Side-chain swaps in a nanobody against 14-3-3-like protein 16r

The target was the eukaryotic 14-3-3-like protein 16r: MRICKDIANTELAPTHPIRLGLALNFSVFHYEILNSPDRACNLAKQAFDEAIAELDTLGEESYKDSTLIMQLLRDNLTLWTSDMQDDNSEEIKEAAPKPDNE

The starting nanobody, numbered sequentially along its chain: DVQLVESGGGLVQAGGSLRLSCAASGFSISDYIMYWGRQAPGKGREWVSGIAGRGPTTAYASSVKGRFTISRDNAKNTLYLQMNNLKPEDTALYYCVKNKIRLLGGIVLFHEFDYWGQGTQVTVSS

Predicted complex (target, then binder):
């Protein structure tokens, strides 16, 4: 997964549906499997922000796919950030895993 | 066999509303990203709106945002497009599309091609 993501990042524009899709999948893997919500949010935010910065790279054929995947990244980020805010504001949890830094 | 059957088109005056339906068979719309597309006379196909098969994620072309609402009923395997404040430039053949991108368990999987229905005509008179 990381090697495929690295190849996509060097060969494809930030707005390409495959690059966005791999970034989404990698962020979900961090959130759901690795229990690394900070890393998941950072991966999703980075992919979204890179795509926003280069919207002029959107191809006509890719536009519909890229737009929806970008919205998926945004919706996940909103949901995950709300969950982290609730945890941070509501209680101190025992044995909470340390989030990885970017 | 994959089938997409659009309905609900018709003739409506500018400012009016229509609700399009797309009955899907041969697959579950909950497993895919679904789109509405359209083709105006003498023009190419234009993407209108998309929706994830699960969860709340939707997206819209700038020309229809705020006026159109995409939705789905996964139990009926049916996709909808509510079109409000219609304009003459919305006149087009509207297509339901099974996207080449499958959404499964919060992740995306890529397939080879989109599948388009036959379309339903929307005509907006000025």
């Amino acid at each position: 997964m990381r090697i495929c993501k690295d190849i996509a990042n060097t060969e494809l524009a930030p707005t390409h549906p495959i690059r966005l899709g791999l970034a989404l999948n990698f962020s979900v893997f961090h959130y759901e499997i690795l229990n690394s919500p900070d890393r998941a949010c950072n991966l999703a935010k980075q992919a979204f922000d890179e795509a926003i910065a280069e919207l002029d790279t959107l191809g006509e054929e890719s536009y519909k796919d890229s737009t929806l995947i970008m919205q998926l990244l945004r919706d996940n980020l909103t949901l995950w950030t709300s969950d982290m805010q609730d945890d941070n504001s509501e209680e101190i949890k025992e044995a909470a895993p340390k989030p990885d830094n970017e | 066999d994959v089938q997409l059957v659009e309905s609900g088109g018709g003739l409506v005056q500018a400012g009016g509303s229509l609700r399009l339906s797309c009955a899907a068979s041969g697959f579950s719309i909950s497993d895919y990203i679904m789109y509405w597309g359209r083709q105006a006379p003498g023009k190419g196909r234009e993407w209108v709106s998309g929706i994830a098969g699960r969860g709340p994620t939707t997206a819209y072309a700038s020309s229809v945002k705020g006026r159109f609402t995409i939705s789905r009923d996964n139990a009926k395997n049916t996709l909808y497009l509510q079109m409000n404040n219609l304009k003459p430039e919305d006149t087009a053949l509207y297509y339901c599309v099974k996207n080449k991108i499958r959404l499964l368990g919060g992740i995306v999987l890529f397939h080879e091609f989109d599948y388009w229905g036959q379309g339903t005509q929307v005509t907006v008179s000025s």

Every structure and every effect on binding described here was computed, not measured.

Variant 1. Our model estimated that I51F/V108T diminished binding relative to the starting design, the first reference. Binder Ile51 in CDR2 had only grazed target Leu68, while Val108 in CDR3 had rested on target Gly21 and made a backbone hydrogen bond to Asn25. The variant could not be placed reliably, so added bulk at 51, added polarity at 108, or both may have been responsible.

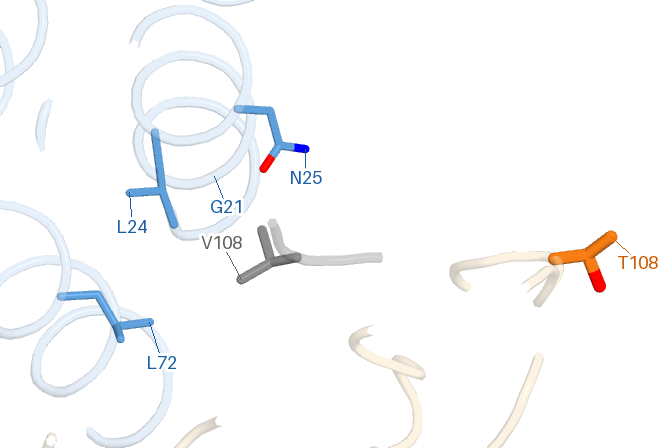
V108T laid onto the reference pose, with the old side chain gray, the new one orange, and target Gly21, Leu24, Asn25 and Leu72 blue. Dashes in these pictures mark polar contacts in a single prediction; only those that persist from model to model count as bonds in the text.

Variant 2. Once Y35A was introduced, the predicted interaction weakened. Binder Tyr35 in CDR1 had lain against target Lys64 and Leu68, hydrogen bonding to Asp65 and to the backbone of Lys64 and Asp65. No dependable pose emerged, but alanine has neither ring nor hydroxyl and presumably gave up both roles.

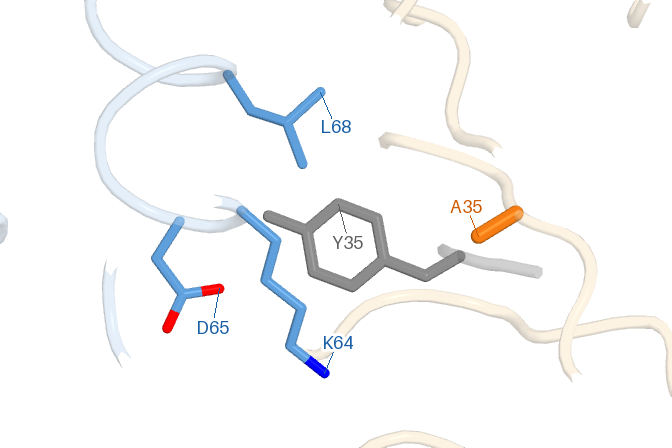
Y35A beside target Lys64, Asp65 and Leu68.

Variant 3. For T57Y, binding was expected to be weaker than the reference's. Binder Thr57 in CDR2 had touched target Gln71 and Leu72 and hydrogen bonded to Asp75. The new arrangement was uncertain, though tyrosine was probably too long to put its hydroxyl in the same place.

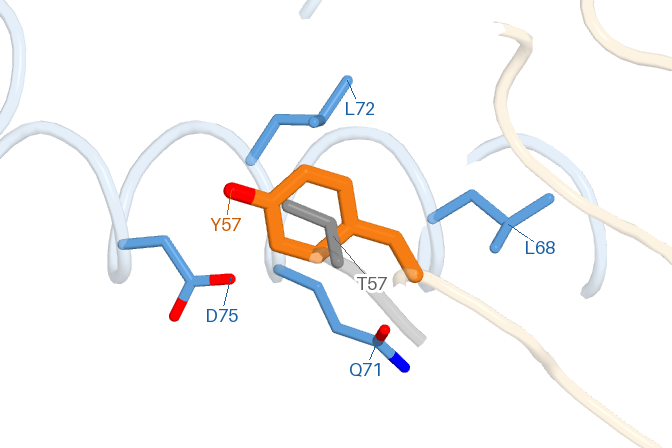
T57Y with target Leu68, Gln71, Leu72 and Asp75.

Variant 4. Introducing A59Y was predicted to lower binding. The methyl group of binder Ala59 in CDR2 had sat against target Thr67 and Leu68. A rigid ring may have been hard to accommodate so near the helix, although no trustworthy structure showed this.

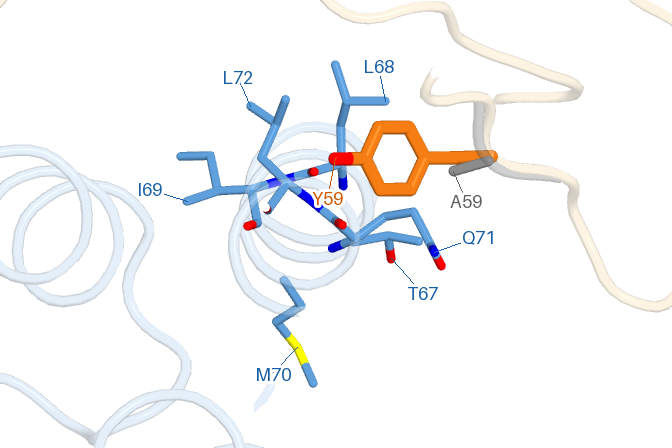
A59Y laid onto the reference pose, alongside target Thr67 through Leu72.

Variant 5. I33T/A52F weakened modelled binding. Binder Ile33 in CDR1 had leaned on target Leu68, and Ala52 in CDR2 had brushed target Leu68 and Leu72. Threonine may have covered leucine less well, or phenylalanine may have crowded it; the complex was too uncertain to tell.

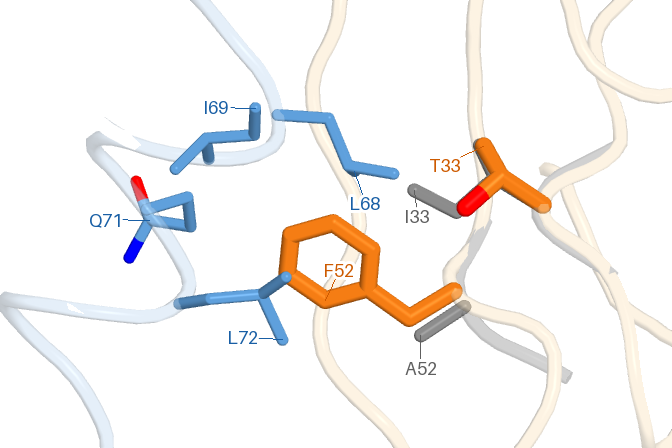
I33T/A52F laid onto the reference pose, near target Leu68, Ile69, Gln71 and Leu72.

Variant 6. Between I107N/D114W and the reference, the predicted advantage went to the reference. In the binder's CDR3, Ile107 had contacted target Asn25 and Val28, and Asp114 had formed a salt bridge with target Lys64. The swaps removed a hydrophobic side chain and a complementary charge together. Either loss could have mattered, and no reliable pose was found.

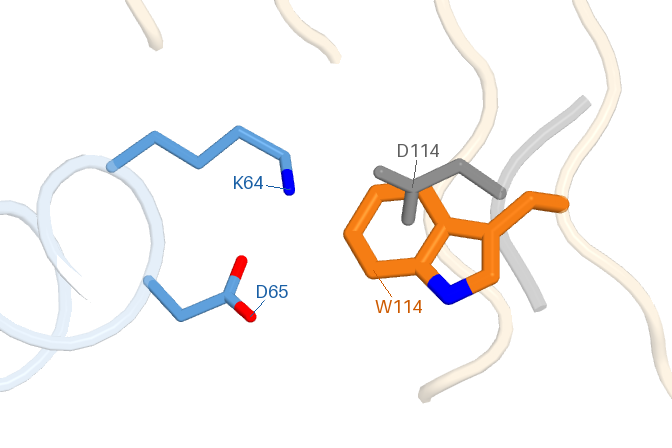
D114W laid onto the reference pose, beside target Lys64 and Asp65.

Variant 7. Our model estimated that I101K/L103Y, both in CDR3, diminished binding. Binder Ile101 had rested against target Asp65, while Leu103 had scarcely reached target Leu72. Lysine could in principle pair with that aspartate, but the variant's placement was unresolved, leaving no new contacts to explain the result.

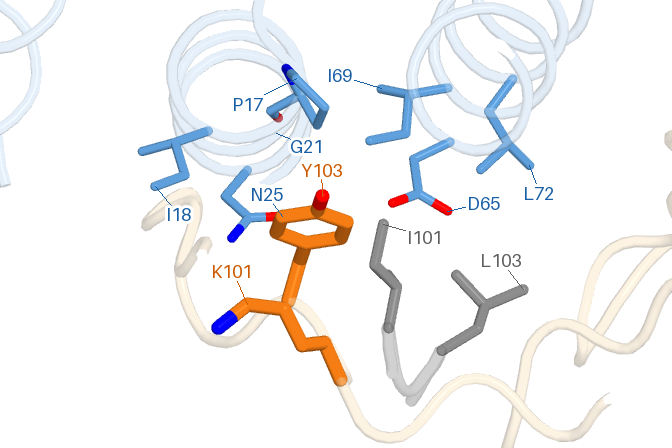
I101K/L103Y laid onto the reference pose, with target residues including Asp65, Ile69 and Leu72.

Variant 8. Once G106R/I107L was introduced into CDR3, the predicted interaction strengthened. Binder Gly106 had only skimmed target Leu24 and Val28, whereas Arg106 lay along Val28, formed a salt bridge with target Glu32 and hydrogen bonded to target Asn76. Binder Leu107 kept isoleucine's contacts with target Asn25 and Val28. Arginine's reach and charge offered a plausible explanation, but neither swap was tested alone. This variant became the reference.

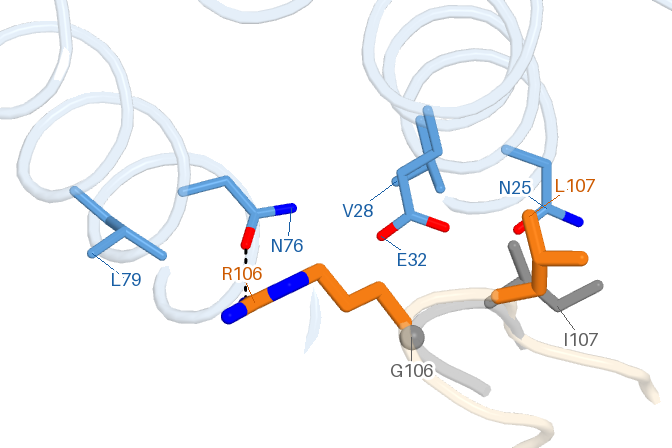
G106R/I107L among target Asn25, Val28, Glu32, Asn76 and Leu79.

Variant 9. For D114E, binding was expected to be stronger than the reference's. Binder Glu114 kept the salt bridge to target Lys64, despite approaching the like charge of target Asp65, and the binder's framework Trp47 regained contact with target Thr67. The extra methylene may have let the charges pair with less strain. The swap was carried forward.

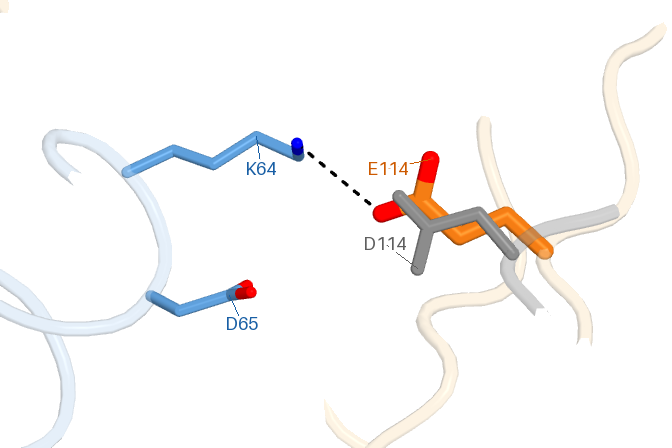
D114E beside target Lys64 and Asp65.

Variant 10. Introducing Y35R/E114Q was predicted to lower binding sharply. Binder Tyr35 had hydrogen bonded to target Lys64 and Asp65, and Glu114 had paired with that lysine's charge. The variant had no credible pose. Replacing the ring and neutralizing the acid probably undermined two holds on the same stretch of helix, and the reference stood.

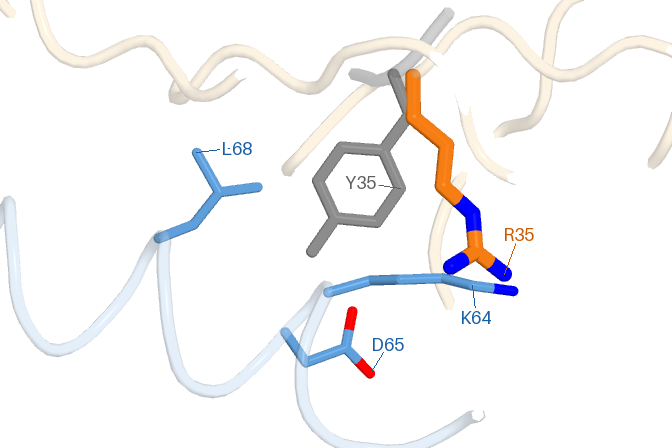
Y35R with target Lys64, Asp65 and Leu68.

Variant 11. N99S/L107Y greatly strengthened modelled binding. Binder Tyr107 retained contact with target Asn25 and Val28 and also reached the aromatic Phe29. Elsewhere in CDR3, binder Asn99 had hydrogen bonded to target Asp65, which Ser99 hardly touched. Asp65 also lost a salt bridge with binder Lys100, but no longer lay close to binder Glu114. Broader packing or a more relaxed loop might have outweighed the lost bonds. Both swaps entered the reference.

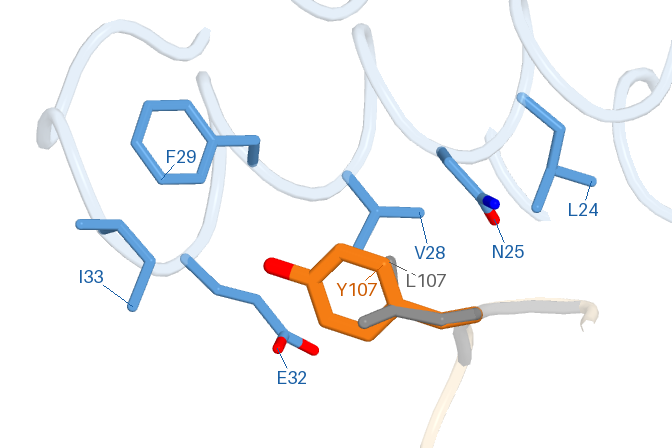
L107Y with target residues including Asn25, Val28 and Phe29.

Variant 12. Between T57S/Y107L and the reference, predicted binding was about tied. Binder Ser57 kept target Leu72 and the hydrogen bond to Asp75 but lost Gln71, while binder Leu107 gave up target Phe29. Unless Ser57 compensated, tyrosine was therefore dispensable at 107, suggesting that N99S had contributed more than its contacts implied. The reference was retained.

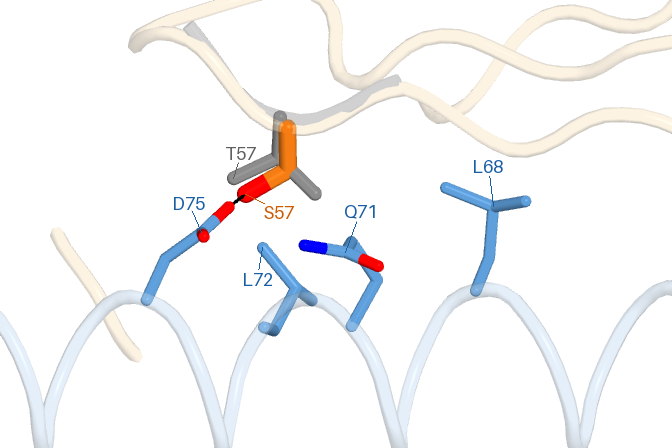
T57S with target Leu68, Gln71, Leu72 and Asp75.

Variant 13. Our model estimated that K100G left binding essentially unchanged. Binder Lys100 in CDR3 no longer had a lasting target contact, and glycine made none, which probably explained the tolerance. Binder Glu114 moved near target Asp65 again and binder Ile101 lost contact with target Ile69, at no evident net cost. The swap was not kept.

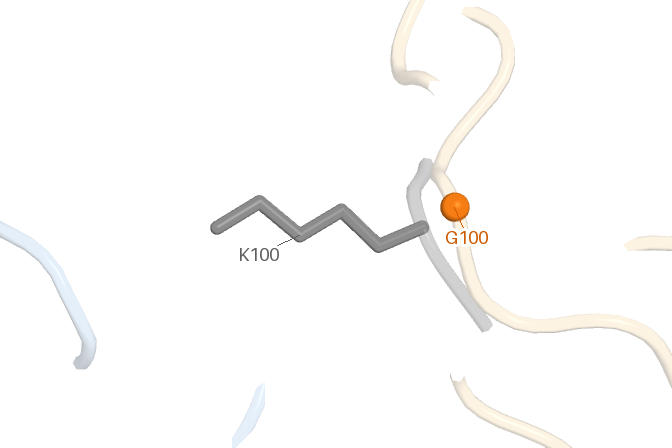
K100G, with no target residue near enough to be drawn.

Variant 14. Once I33L/G50Q was introduced, the predicted interaction weakened severely. Binder Leu33 still met target Leu68. In CDR2, binder Gly50 had just brushed that leucine, whereas Gln50 pressed against target Lys64 and hydrogen bonded to its backbone. Binder Tyr35 meanwhile lost its hydrogen bonds to target Lys64 and Asp65, suggesting that the new contact displaced more valuable ones. Neither swap was retained.

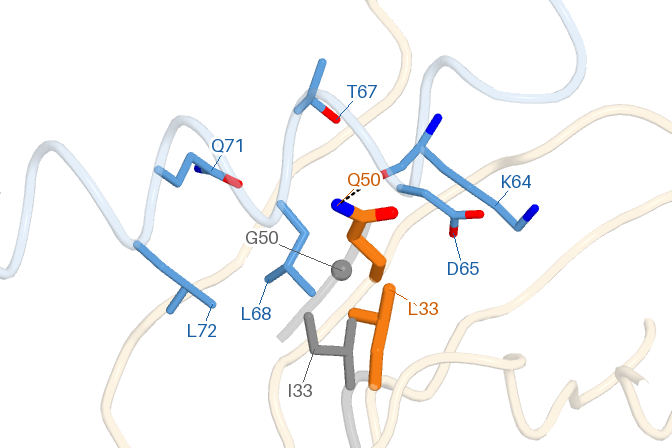
I33L/G50Q with target residues including Lys64, Asp65 and Leu68.

Variant 15. For A59R, binding was expected to be on par with the reference's. Binder Ala59 by then touched target Thr67 and Leu68 only lightly. Arg59 lay against both and against target Gln71, and hydrogen bonded to Thr67, but binder Trp47 lost its own Thr67 contact. Flexible arginine apparently fitted where tyrosine had not, with gains and losses perhaps cancelling. Alanine stayed.

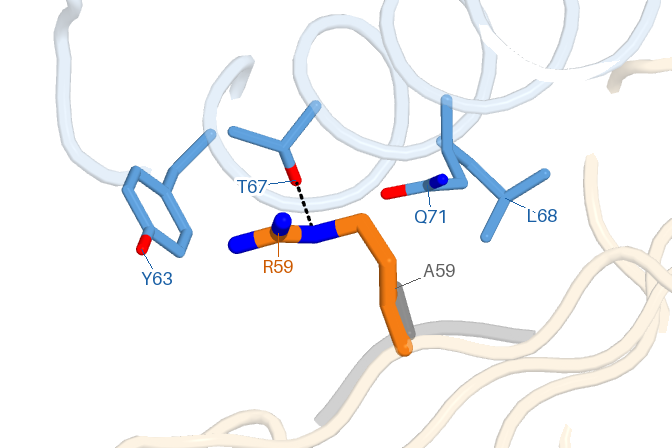
A59R beside target Tyr63, Thr67, Leu68 and Gln71.

Variant 16. Introducing G50P/L103E was predicted to lower binding greatly. Binder Pro50 settled against target Leu68, while Glu103 lost leucine's marginal contact with target Leu72. Binder Tyr35 again lost its hydrogen bonds to target Lys64 and Asp65. The recurrence suggested that glycine at 50 left room for the tyrosine, although each swap there had come with another. The reference was unchanged.

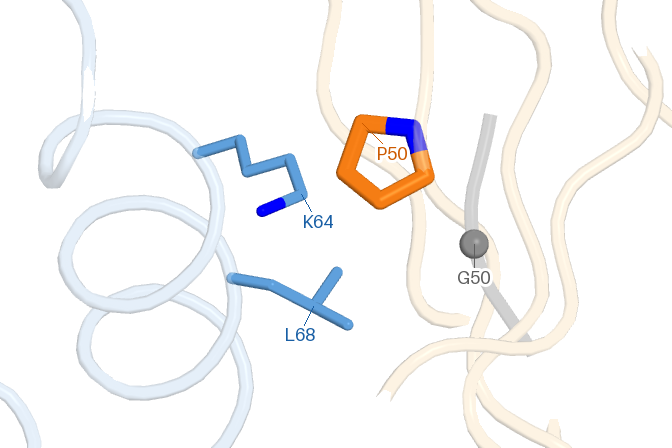
G50P beside target Lys64 and Leu68.

The best design was variant 11, which carried N99S/G106R/I107Y/D114E and was predicted to bind far better than the starting nanobody, with a confidently modelled interface.

Its sequence was: DVQLVESGGGLVQAGGSLRLSCAASGFSISDYIMYWGRQAPGKGREWVSGIAGRGPTTAYASSVKGRFTISRDNAKNTLYLQMNNLKPEDTALYYCVKSKIRLLGRYVLFHEFEYWGQGTQVTVSS

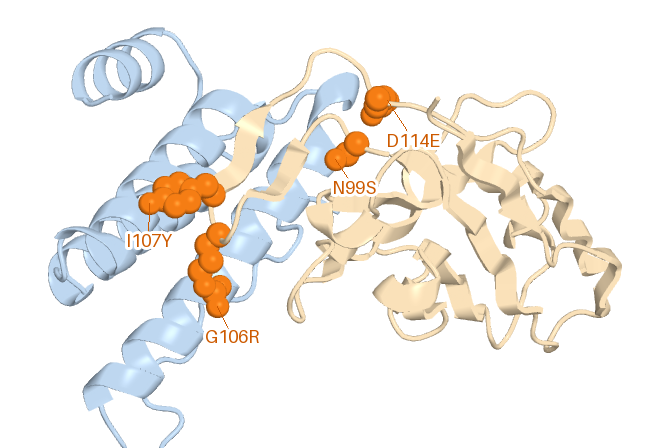
The whole final complex, with the target pale blue, the binder pale orange and the side chains changed by N99S/G106R/I107Y/D114E as orange spheres.

Along the target's helical stretch from Tyr63 to Asp75, the predictions favored nonpolar cover combined with well-placed polar groups. Binder Tyr35 supplied a ring and hydrogen bonds at target Lys64 and Asp65, while binder Ile33 covered target Leu68 and binder Trp47 covered target Tyr63, Lys64 and Thr67. A small hydroxyl-bearing side chain at binder position 57 suited target Asp75, and an acid at 114, preferably glutamate, suited target Lys64.

Across the target surface from Pro17 to Phe29, they favored hydrophobic CDR3 side chains: leucine or tyrosine at 107, with Val108 and the untested Phe110. The better designs also carried binder Arg106, which reached target Val28 and Asn76, although its salt bridge to Glu32 was absent from the final model. The best had a small serine at 99, a swap never tested alone.

The predictions disfavored replacing binder Tyr35, placing tyrosine at 57 or 59 and, on the evidence of paired swaps, enlarging Gly50 or making the nonpolar contacts polar. Added contacts did not by themselves improve predicted binding, least of all when the hydrogen bonds of binder Tyr35 were lost in exchange.